Tuning an Antibody Fv Against a DksA C4-Type Domain

The starting design is an antibody Fv set against a DksA C4-type domain-containing protein from Chloroflexota.

Target: MAIDRLPRAEARVTEGQREAIEEAMRIIVEEDRERGVDPFATFGCRRCGKQRQLIGSVDYEGIRLCNSCATRFEMARMTGKARSAAAFVGQTTNAH

Starting design: VH: EVQLQESGAELMKPGASVKISCKATGYFDTRNPWEWIKQRPGHSLEWIGEILPFLNVAYYNEKVKGKVTFTADASSNTAYMQLSSLTSEDSAVYYCARWHQGRQYWGQGTTLTVSS VL: DIELTQSPATLSVTPGDSVSLSCRASQSVSEFLHWYQQKSHESPRLLIKYATQSLSGIPSRFSGSGSGTDFTLSINSVETEDFGVYFCQQILDEPFTFGGGTKLDIK

All structures and binding effects here come from computation, not experiment. H: and L: mark the antibody's heavy and light chains, each numbered sequentially, and unprefixed residues are the target's.

In CDR-H2, H:F54 and H:L55 cover a largely nonpolar helical patch around I21, A24, M25 and I28, while H:R31 of CDR-H1 pairs with D32. H:W99 of CDR-H3 rests on E61, and L:F32 and L:Y50 flank I63. CDR-L3 follows the stretch from R83 to A87, and acidic antibody residues meet R46, R77 and R83. This design is the first incumbent, the best so far, on which each candidate is built.

Candidate 1. Problem: H:G102 in CDR-H3 grazes D59, and L:L92 in CDR-L3 packs against A86 and A87. Are H:G102N and L:L92G predicted to leave binding intact? Solution: Yes, essentially untouched, and the incumbent stays. The asparagine still only grazes D59. The glycine loses the packing but keeps the position's backbone hydrogen bond to S84, so the leucine side chain may contribute little.

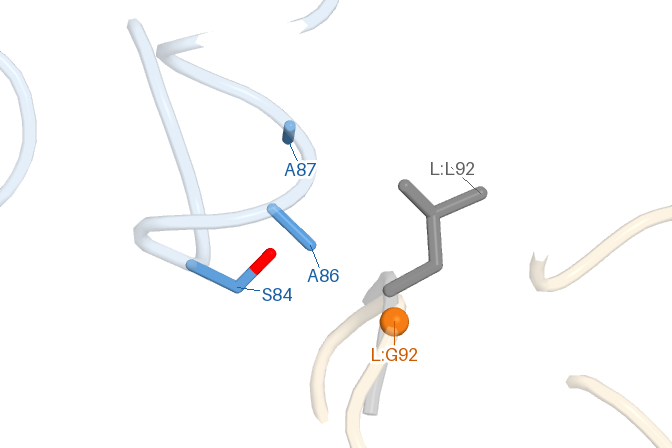
L:L92G beside S84, A86 and A87, with the old side chain gray, the new one orange and target residues blue. Dashes in these pictures mark polar contacts in a single prediction; some don't hold up in repeat predictions, and the text doesn't count them.

Candidate 2. Problem: L:E94 in CDR-L3 forms a salt bridge with R77, lies against R83 and hydrogen-bonds to it through the backbone. Is any binding penalty predicted from L:E94R? Solution: Yes, a large one. The complex cannot be modelled with confidence, so the new contacts are unknown. A positive charge placed near R77 and R83 is probably repelled.

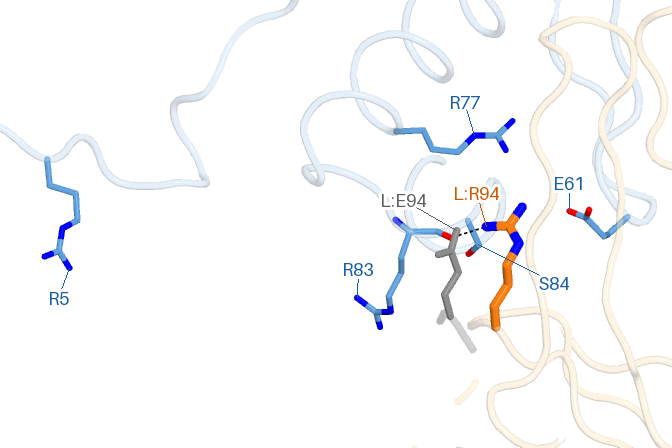
L:E94R with R5, R77 and R83.

Candidate 3. Problem: H:Y59 in CDR-H2 lies against R77. Would the H:Y59M variant be a stronger or a weaker predicted binder? Solution: Much weaker, it seems. Methionine still touches R77, but the salt bridge from L:E94 to that arginine disappears. A flexible chain may hold R77 less well than tyrosine's flat, hydroxyl-bearing ring.

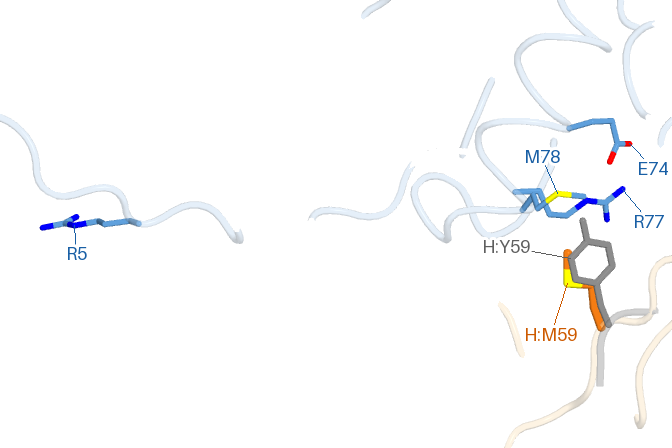
H:Y59M with R5, E74, R77 and M78.

Candidate 4. Problem: In CDR-H2, H:F54 covers A24, M25 and I28, and H:Y59 meets R77. Which direction does predicted binding move with H:F54L and H:Y59R? Solution: Downward. The smaller leucine shifts to I27 and I28, the arginine puts like charge beside R77, and L:E94 again loses its salt bridge. Either mutation could be responsible.

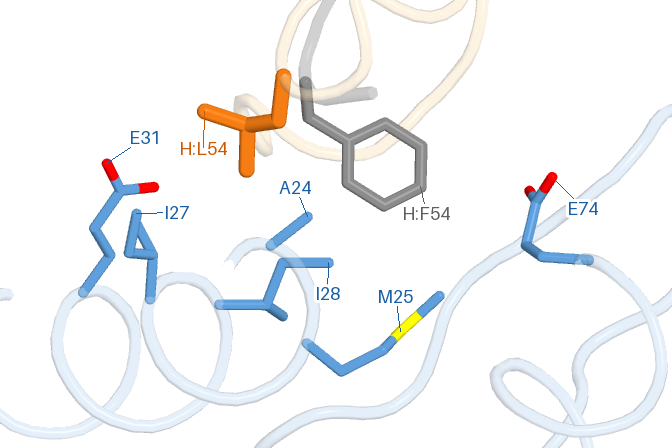
H:F54L with A24, M25, I27 and I28.

Candidate 5. Problem: H:H100 in CDR-H3 has no lasting contact with the target. Does H:H100G leave modelled binding intact? Solution: Yes, and it improves it, so this becomes the incumbent. Glycine makes no contact either. Elsewhere H:V57 gains packing on I3, while H:Y27 leaves R35 and L:Y50 loses its hydrogen bond to I63. These shifts do not clearly explain the gain, though glycine may let the loop settle more easily.

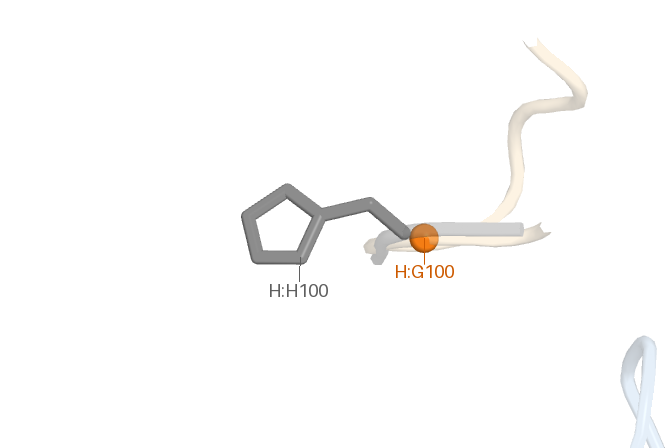
H:H100G, with no target residue near enough to draw.

Candidate 6. Problem: In the new incumbent, H:Y59 packs against both R5 and R77. Is any binding penalty expected from H:Y59G? Solution: Yes, a penalty. Glycine merely brushes R5, and L:E94 loses its bridge to R77. New contacts, including a salt bridge from H:E50 to R5, apparently cannot make up for the missing ring.

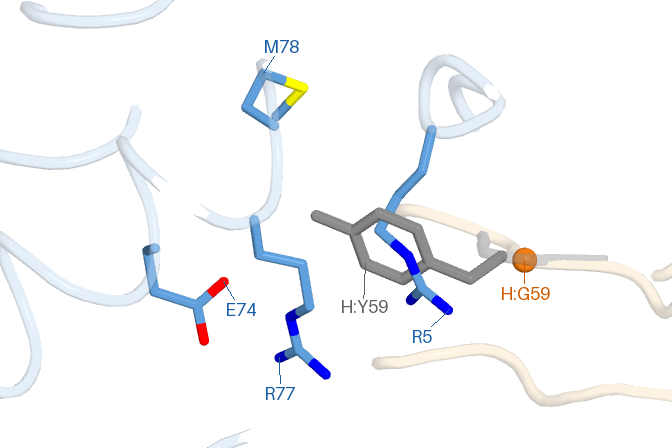
H:Y59G with R5 and R77.

Candidate 7. Problem: H:T30 in CDR-H1 grazes E31 and R35, and L:E94 now pairs with R5 as well as R77. Would H:T30S with L:E94F make a stronger or a weaker predicted binder? Solution: Far weaker, it seems. Serine only skims I28 and E31. Phenylalanine packs on R83 but gives up the salt bridges and the backbone hydrogen bond, and H:Y59 leaves R5. The bulky ring is the likelier cause, although it is not tested alone.

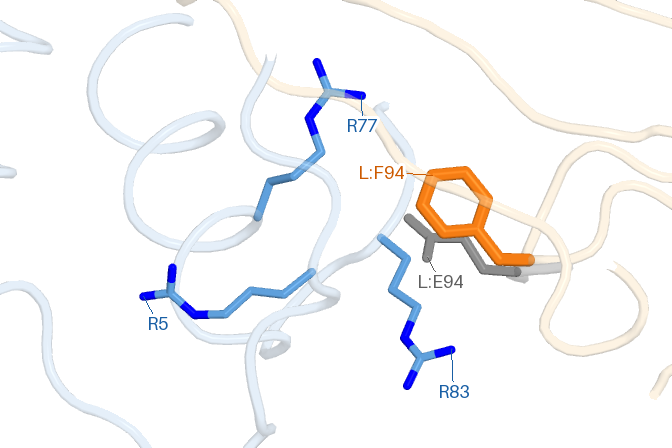
L:E94F with R5, R77 and R83.

Candidate 8. Problem: H:Y59 packs on R5 and R77, and L:E94 pairs with the same arginines. Which direction does computed binding move with H:Y59F and L:E94Q? Solution: Sharply downward. Phenylalanine keeps R77 but loses R5, and glutamine hydrogen-bonds to R83 but cannot form salt bridges. Removing a hydroxyl and a charge together may leave the arginines short of partners, but the effects cannot be separated.

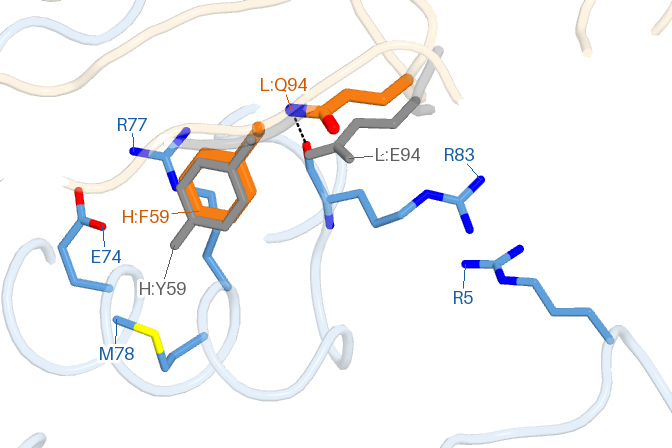
L:E94Q and H:Y59F with R5, R77 and R83.

Candidate 9. Problem: H:Y59 rests on R5 and R77, while H:G102 now has no steady contact. Are H:Y59R and H:G102A predicted to leave binding intact? Solution: No, they impair it severely. Alanine stays out of contact, the arginine crowds R77, and H:N56 loses its hydrogen bonds to M1 and I3. Charge repulsion is a plausible cause, as in candidate 4.

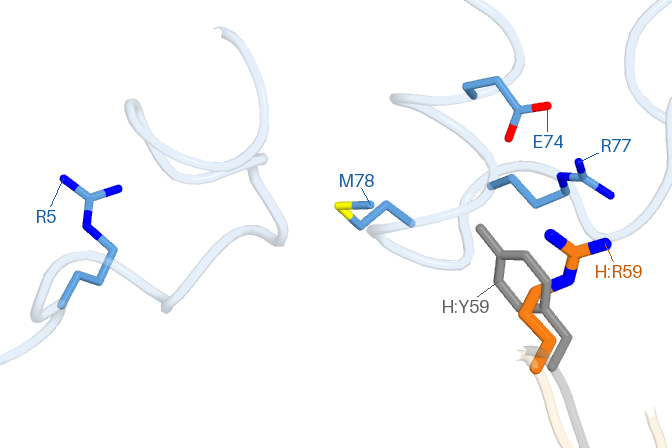
H:Y59R with R5, E74, R77 and M78.

Candidate 10. Problem: In CDR-H2, H:L52 lightly touches E74 and R77, and H:P53 makes no steady contact. Is any binding penalty predicted from H:L52P and H:P53A? Solution: Yes, a penalty. Neither new residue engages the target, and H:N56 loses its bond to M1, although H:T30 gains one to E31. Moving the proline may reshape the loop unfavorably.

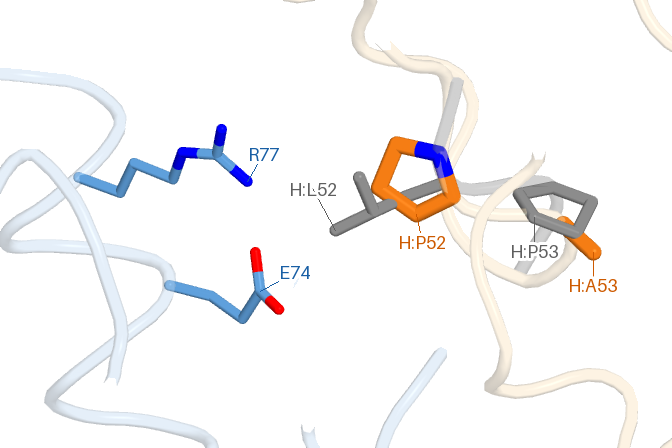
H:L52P and H:P53A with E74 and R77.

Candidate 11. Problem: H:N56 in CDR-H2 hydrogen-bonds to the backbone of M1 and I3, and L:L92 covers A86 and A87. Would H:N56S with L:L92R give a stronger or a weaker modelled binder? Solution: Weaker, it seems. Serine loses those bonds. Arginine keeps only the backbone bond to S84, and neighboring L:D93 loses its salt bridge with R83. Since glycine is tolerated in candidate 1, added charge or bulk is more suspect than lost packing, though H:N56S may contribute.

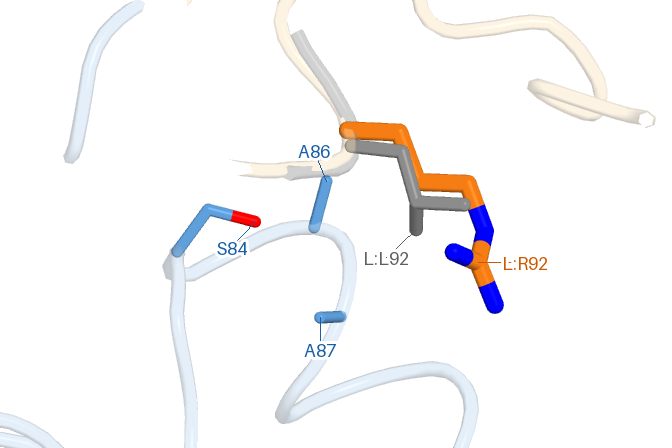
L:L92R with S84, A86 and A87.

Candidate 12. Problem: H:N56 holds M1 and I3, and H:Y59 lies against R5 and R77. Which direction does predicted binding move with H:N56W and H:Y59R? Solution: Steeply downward. Tryptophan finds no stable contact, H:V57 leaves M78, and L:E94 loses its bridge to R77. Arginine again faces R77, so repulsion is a recurring suspect, although H:Y59R never appears alone.

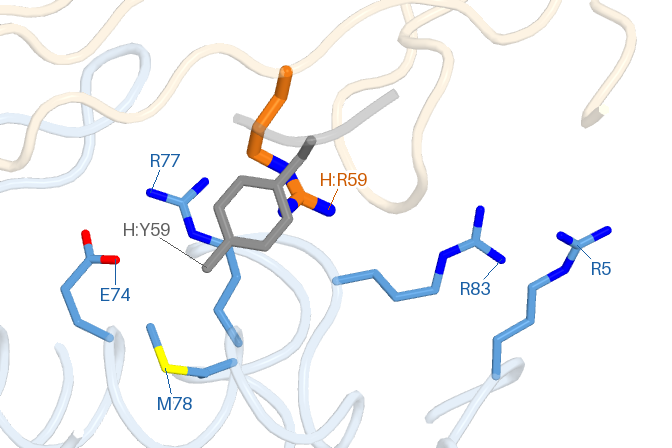
H:Y59R with R5, R77, M78 and R83.

Candidate 13. Problem: H:N32 in CDR-H1 grazes D59, and L:E94 pairs with R5 and R77 while bonding to R83. Do H:N32S and L:E94L leave computed binding intact? Solution: Yes, and they improve it, so both enter the incumbent. Serine still grazes D59, and leucine keeps only the backbone bond to R83. In CDR-H1, H:F28 gains V37 and H:D29 pairs with R64, while H:N56 releases M1 and I3. The new CDR-H1 contacts may outweigh the losses. Neither mutation can be credited alone, but the L:E94 salt bridges are evidently dispensable in this setting.

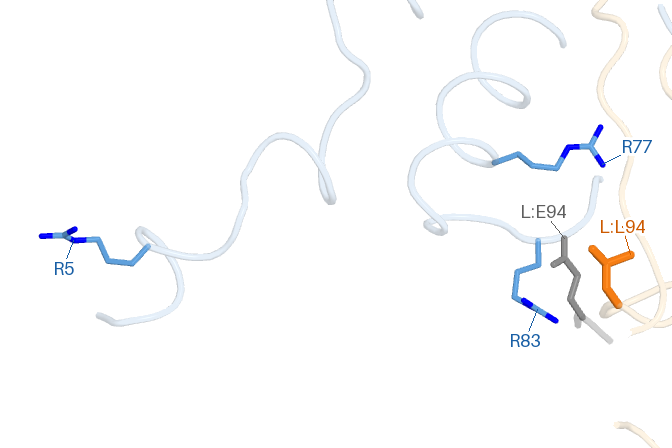
L:E94L with R5, R77 and R83.

Candidate 14. Problem: H:P33 in CDR-H1 packs against Y60. Is any binding penalty expected from H:P33R? Solution: Yes, a heavy one. The antibody adopts a different pose, in which the arginine pairs with E31 and D32 but also approaches the positive R35. A long, charged side chain probably cannot fit where proline sits, and the new salt bridges do not compensate.

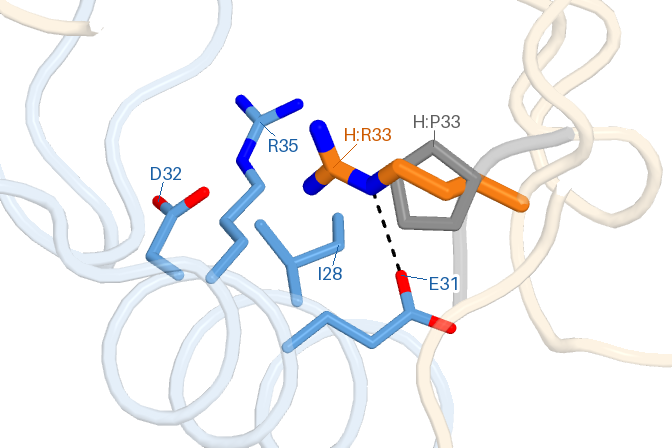
H:P33R with I28, E31, D32 and R35, the old binder laid onto the new pose.

Candidate 15. Problem: L:F96 in CDR-L3 packs on E61 and S84. Would the L:F96Y variant be a stronger or a weaker predicted binder? Solution: Weaker, it seems. Tyrosine keeps that packing, but L:H34 and L:I91 lose their contacts with E61, even as L:Y50 gains one. H:F28 also loses its bond to R35. The added hydroxyl may disturb a close fit around E61.

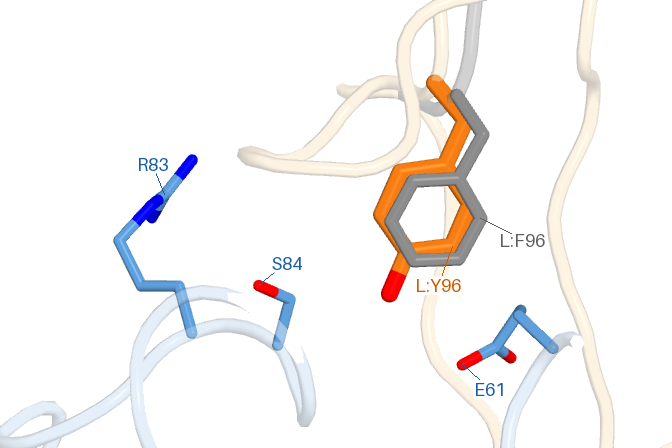
L:F96Y with E61, R83 and S84.

Candidate 16. Problem: H:F28 in CDR-H1 packs on V37 and hydrogen-bonds to R35 through its own backbone. Which direction does modelled binding move with H:F28S? Solution: Nowhere; it stays about flat, and the incumbent stands. Serine keeps the backbone bond and drops V37, suggesting that the ring adds little.

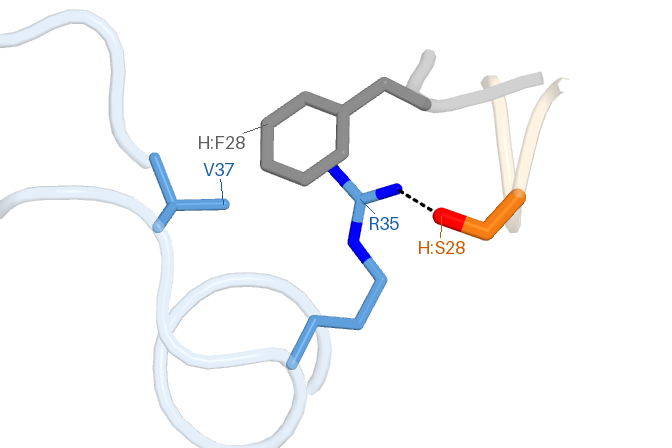
H:F28S with R35 and V37.

Candidate 17. Problem: H:D29 in CDR-H1 pairs with R64 but lies near the like-charged D59. Is H:D29E predicted to leave binding intact? Solution: Yes, essentially untouched, so the aspartate stays. Glutamate keeps the salt bridge and avoids D59 without a clear gain, so either acid appears to serve.

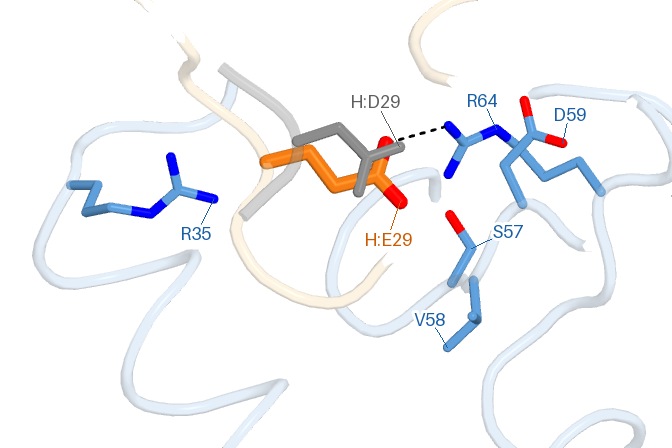
H:D29E with D59 and R64.

Candidate 18. Problem: H:T30 in CDR-H1 brushes R35, and H:P53 in CDR-H2 has no steady contact. Is any binding penalty predicted from H:T30S and H:P53T? Solution: None; it's a bonus, and both are kept. Serine hydrogen-bonds to S57 and R64 and packs on V58, while the new threonine makes no steady contact. H:Y27 takes over V37 from H:F28, H:D29 reaches L54, and H:R31 pairs with E31. CDR-H1 seems to seat more closely. The same serine makes none of these contacts in candidate 7, so its role probably depends on the surrounding changes, possibly including H:P53T.

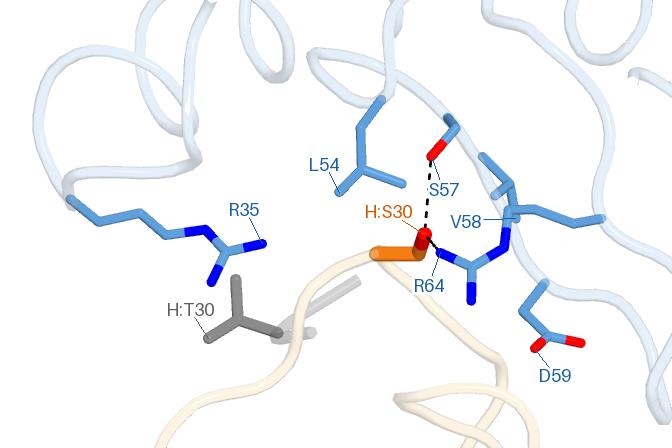
H:T30S with S57, V58 and R64, the old binder laid onto the new pose.

Candidate 18 is the best design overall. It carries H:T30S, H:N32S, H:P53T, H:H100G and L:E94L, has a confidently modelled interface, and is predicted to bind far better than the start.

Final design: VH: EVQLQESGAELMKPGASVKISCKATGYFDSRSPWEWIKQRPGHSLEWIGEILTFLNVAYYNEKVKGKVTFTADASSNTAYMQLSSLTSEDSAVYYCARWGQGRQYWGQGTTLTVSS VL: DIELTQSPATLSVTPGDSVSLSCRASQSVSEFLHWYQQKSHESPRLLIKYATQSLSGIPSRFSGSGSGTDFTLSINSVETEDFGVYFCQQILDLPFTFGGGTKLDIK

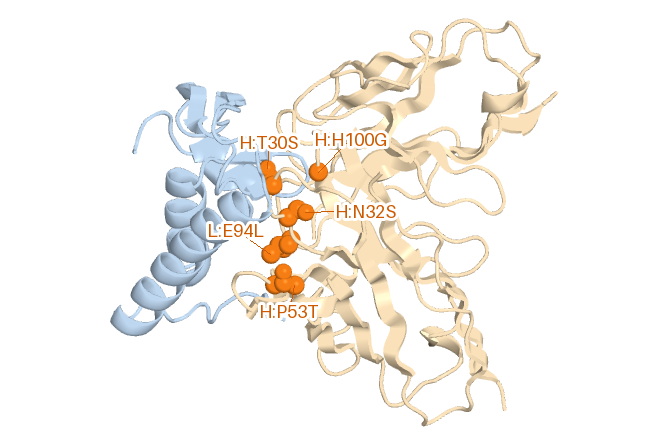
The final complex, with the target pale blue, the binder pale orange and side chains that differ from the start as orange spheres.

On the heavy chain, the predictions favor tyrosine at H:59 against R5 and R77, since every candidate that replaces it fares worse. They favor proline at H:33 against Y60 and glycine at H:100. The best design sets small polar residues at H:30 and H:32 along the S57 to D59 stretch, with an acid at H:29 for R64 and arginine at H:31 for E31 and D32. H:F54 supplies aromatic cover for M25, I28 and V58, though its value is never isolated.

On the light chain, the predictions favor phenylalanine over tyrosine at L:96, where L:H34, L:I91 and H:W99 also surround E61. L:92 and L:94 hold S84 and R83 through backbone hydrogen bonds, and leucine suits both in the best design. L:F32 and L:Y50 on I63, and the acids L:E31, L:D93 and H:E50 facing R46, R83 and R77, remain in place but are untested.

The side chains at H:28 and L:92 appear to matter little for packing. What the predictions discourage is arginine at H:33 or L:94, and probably also at H:59 or L:92, near the target's own arginines, along with a bulky ring at L:94 or a proline shifted to H:52.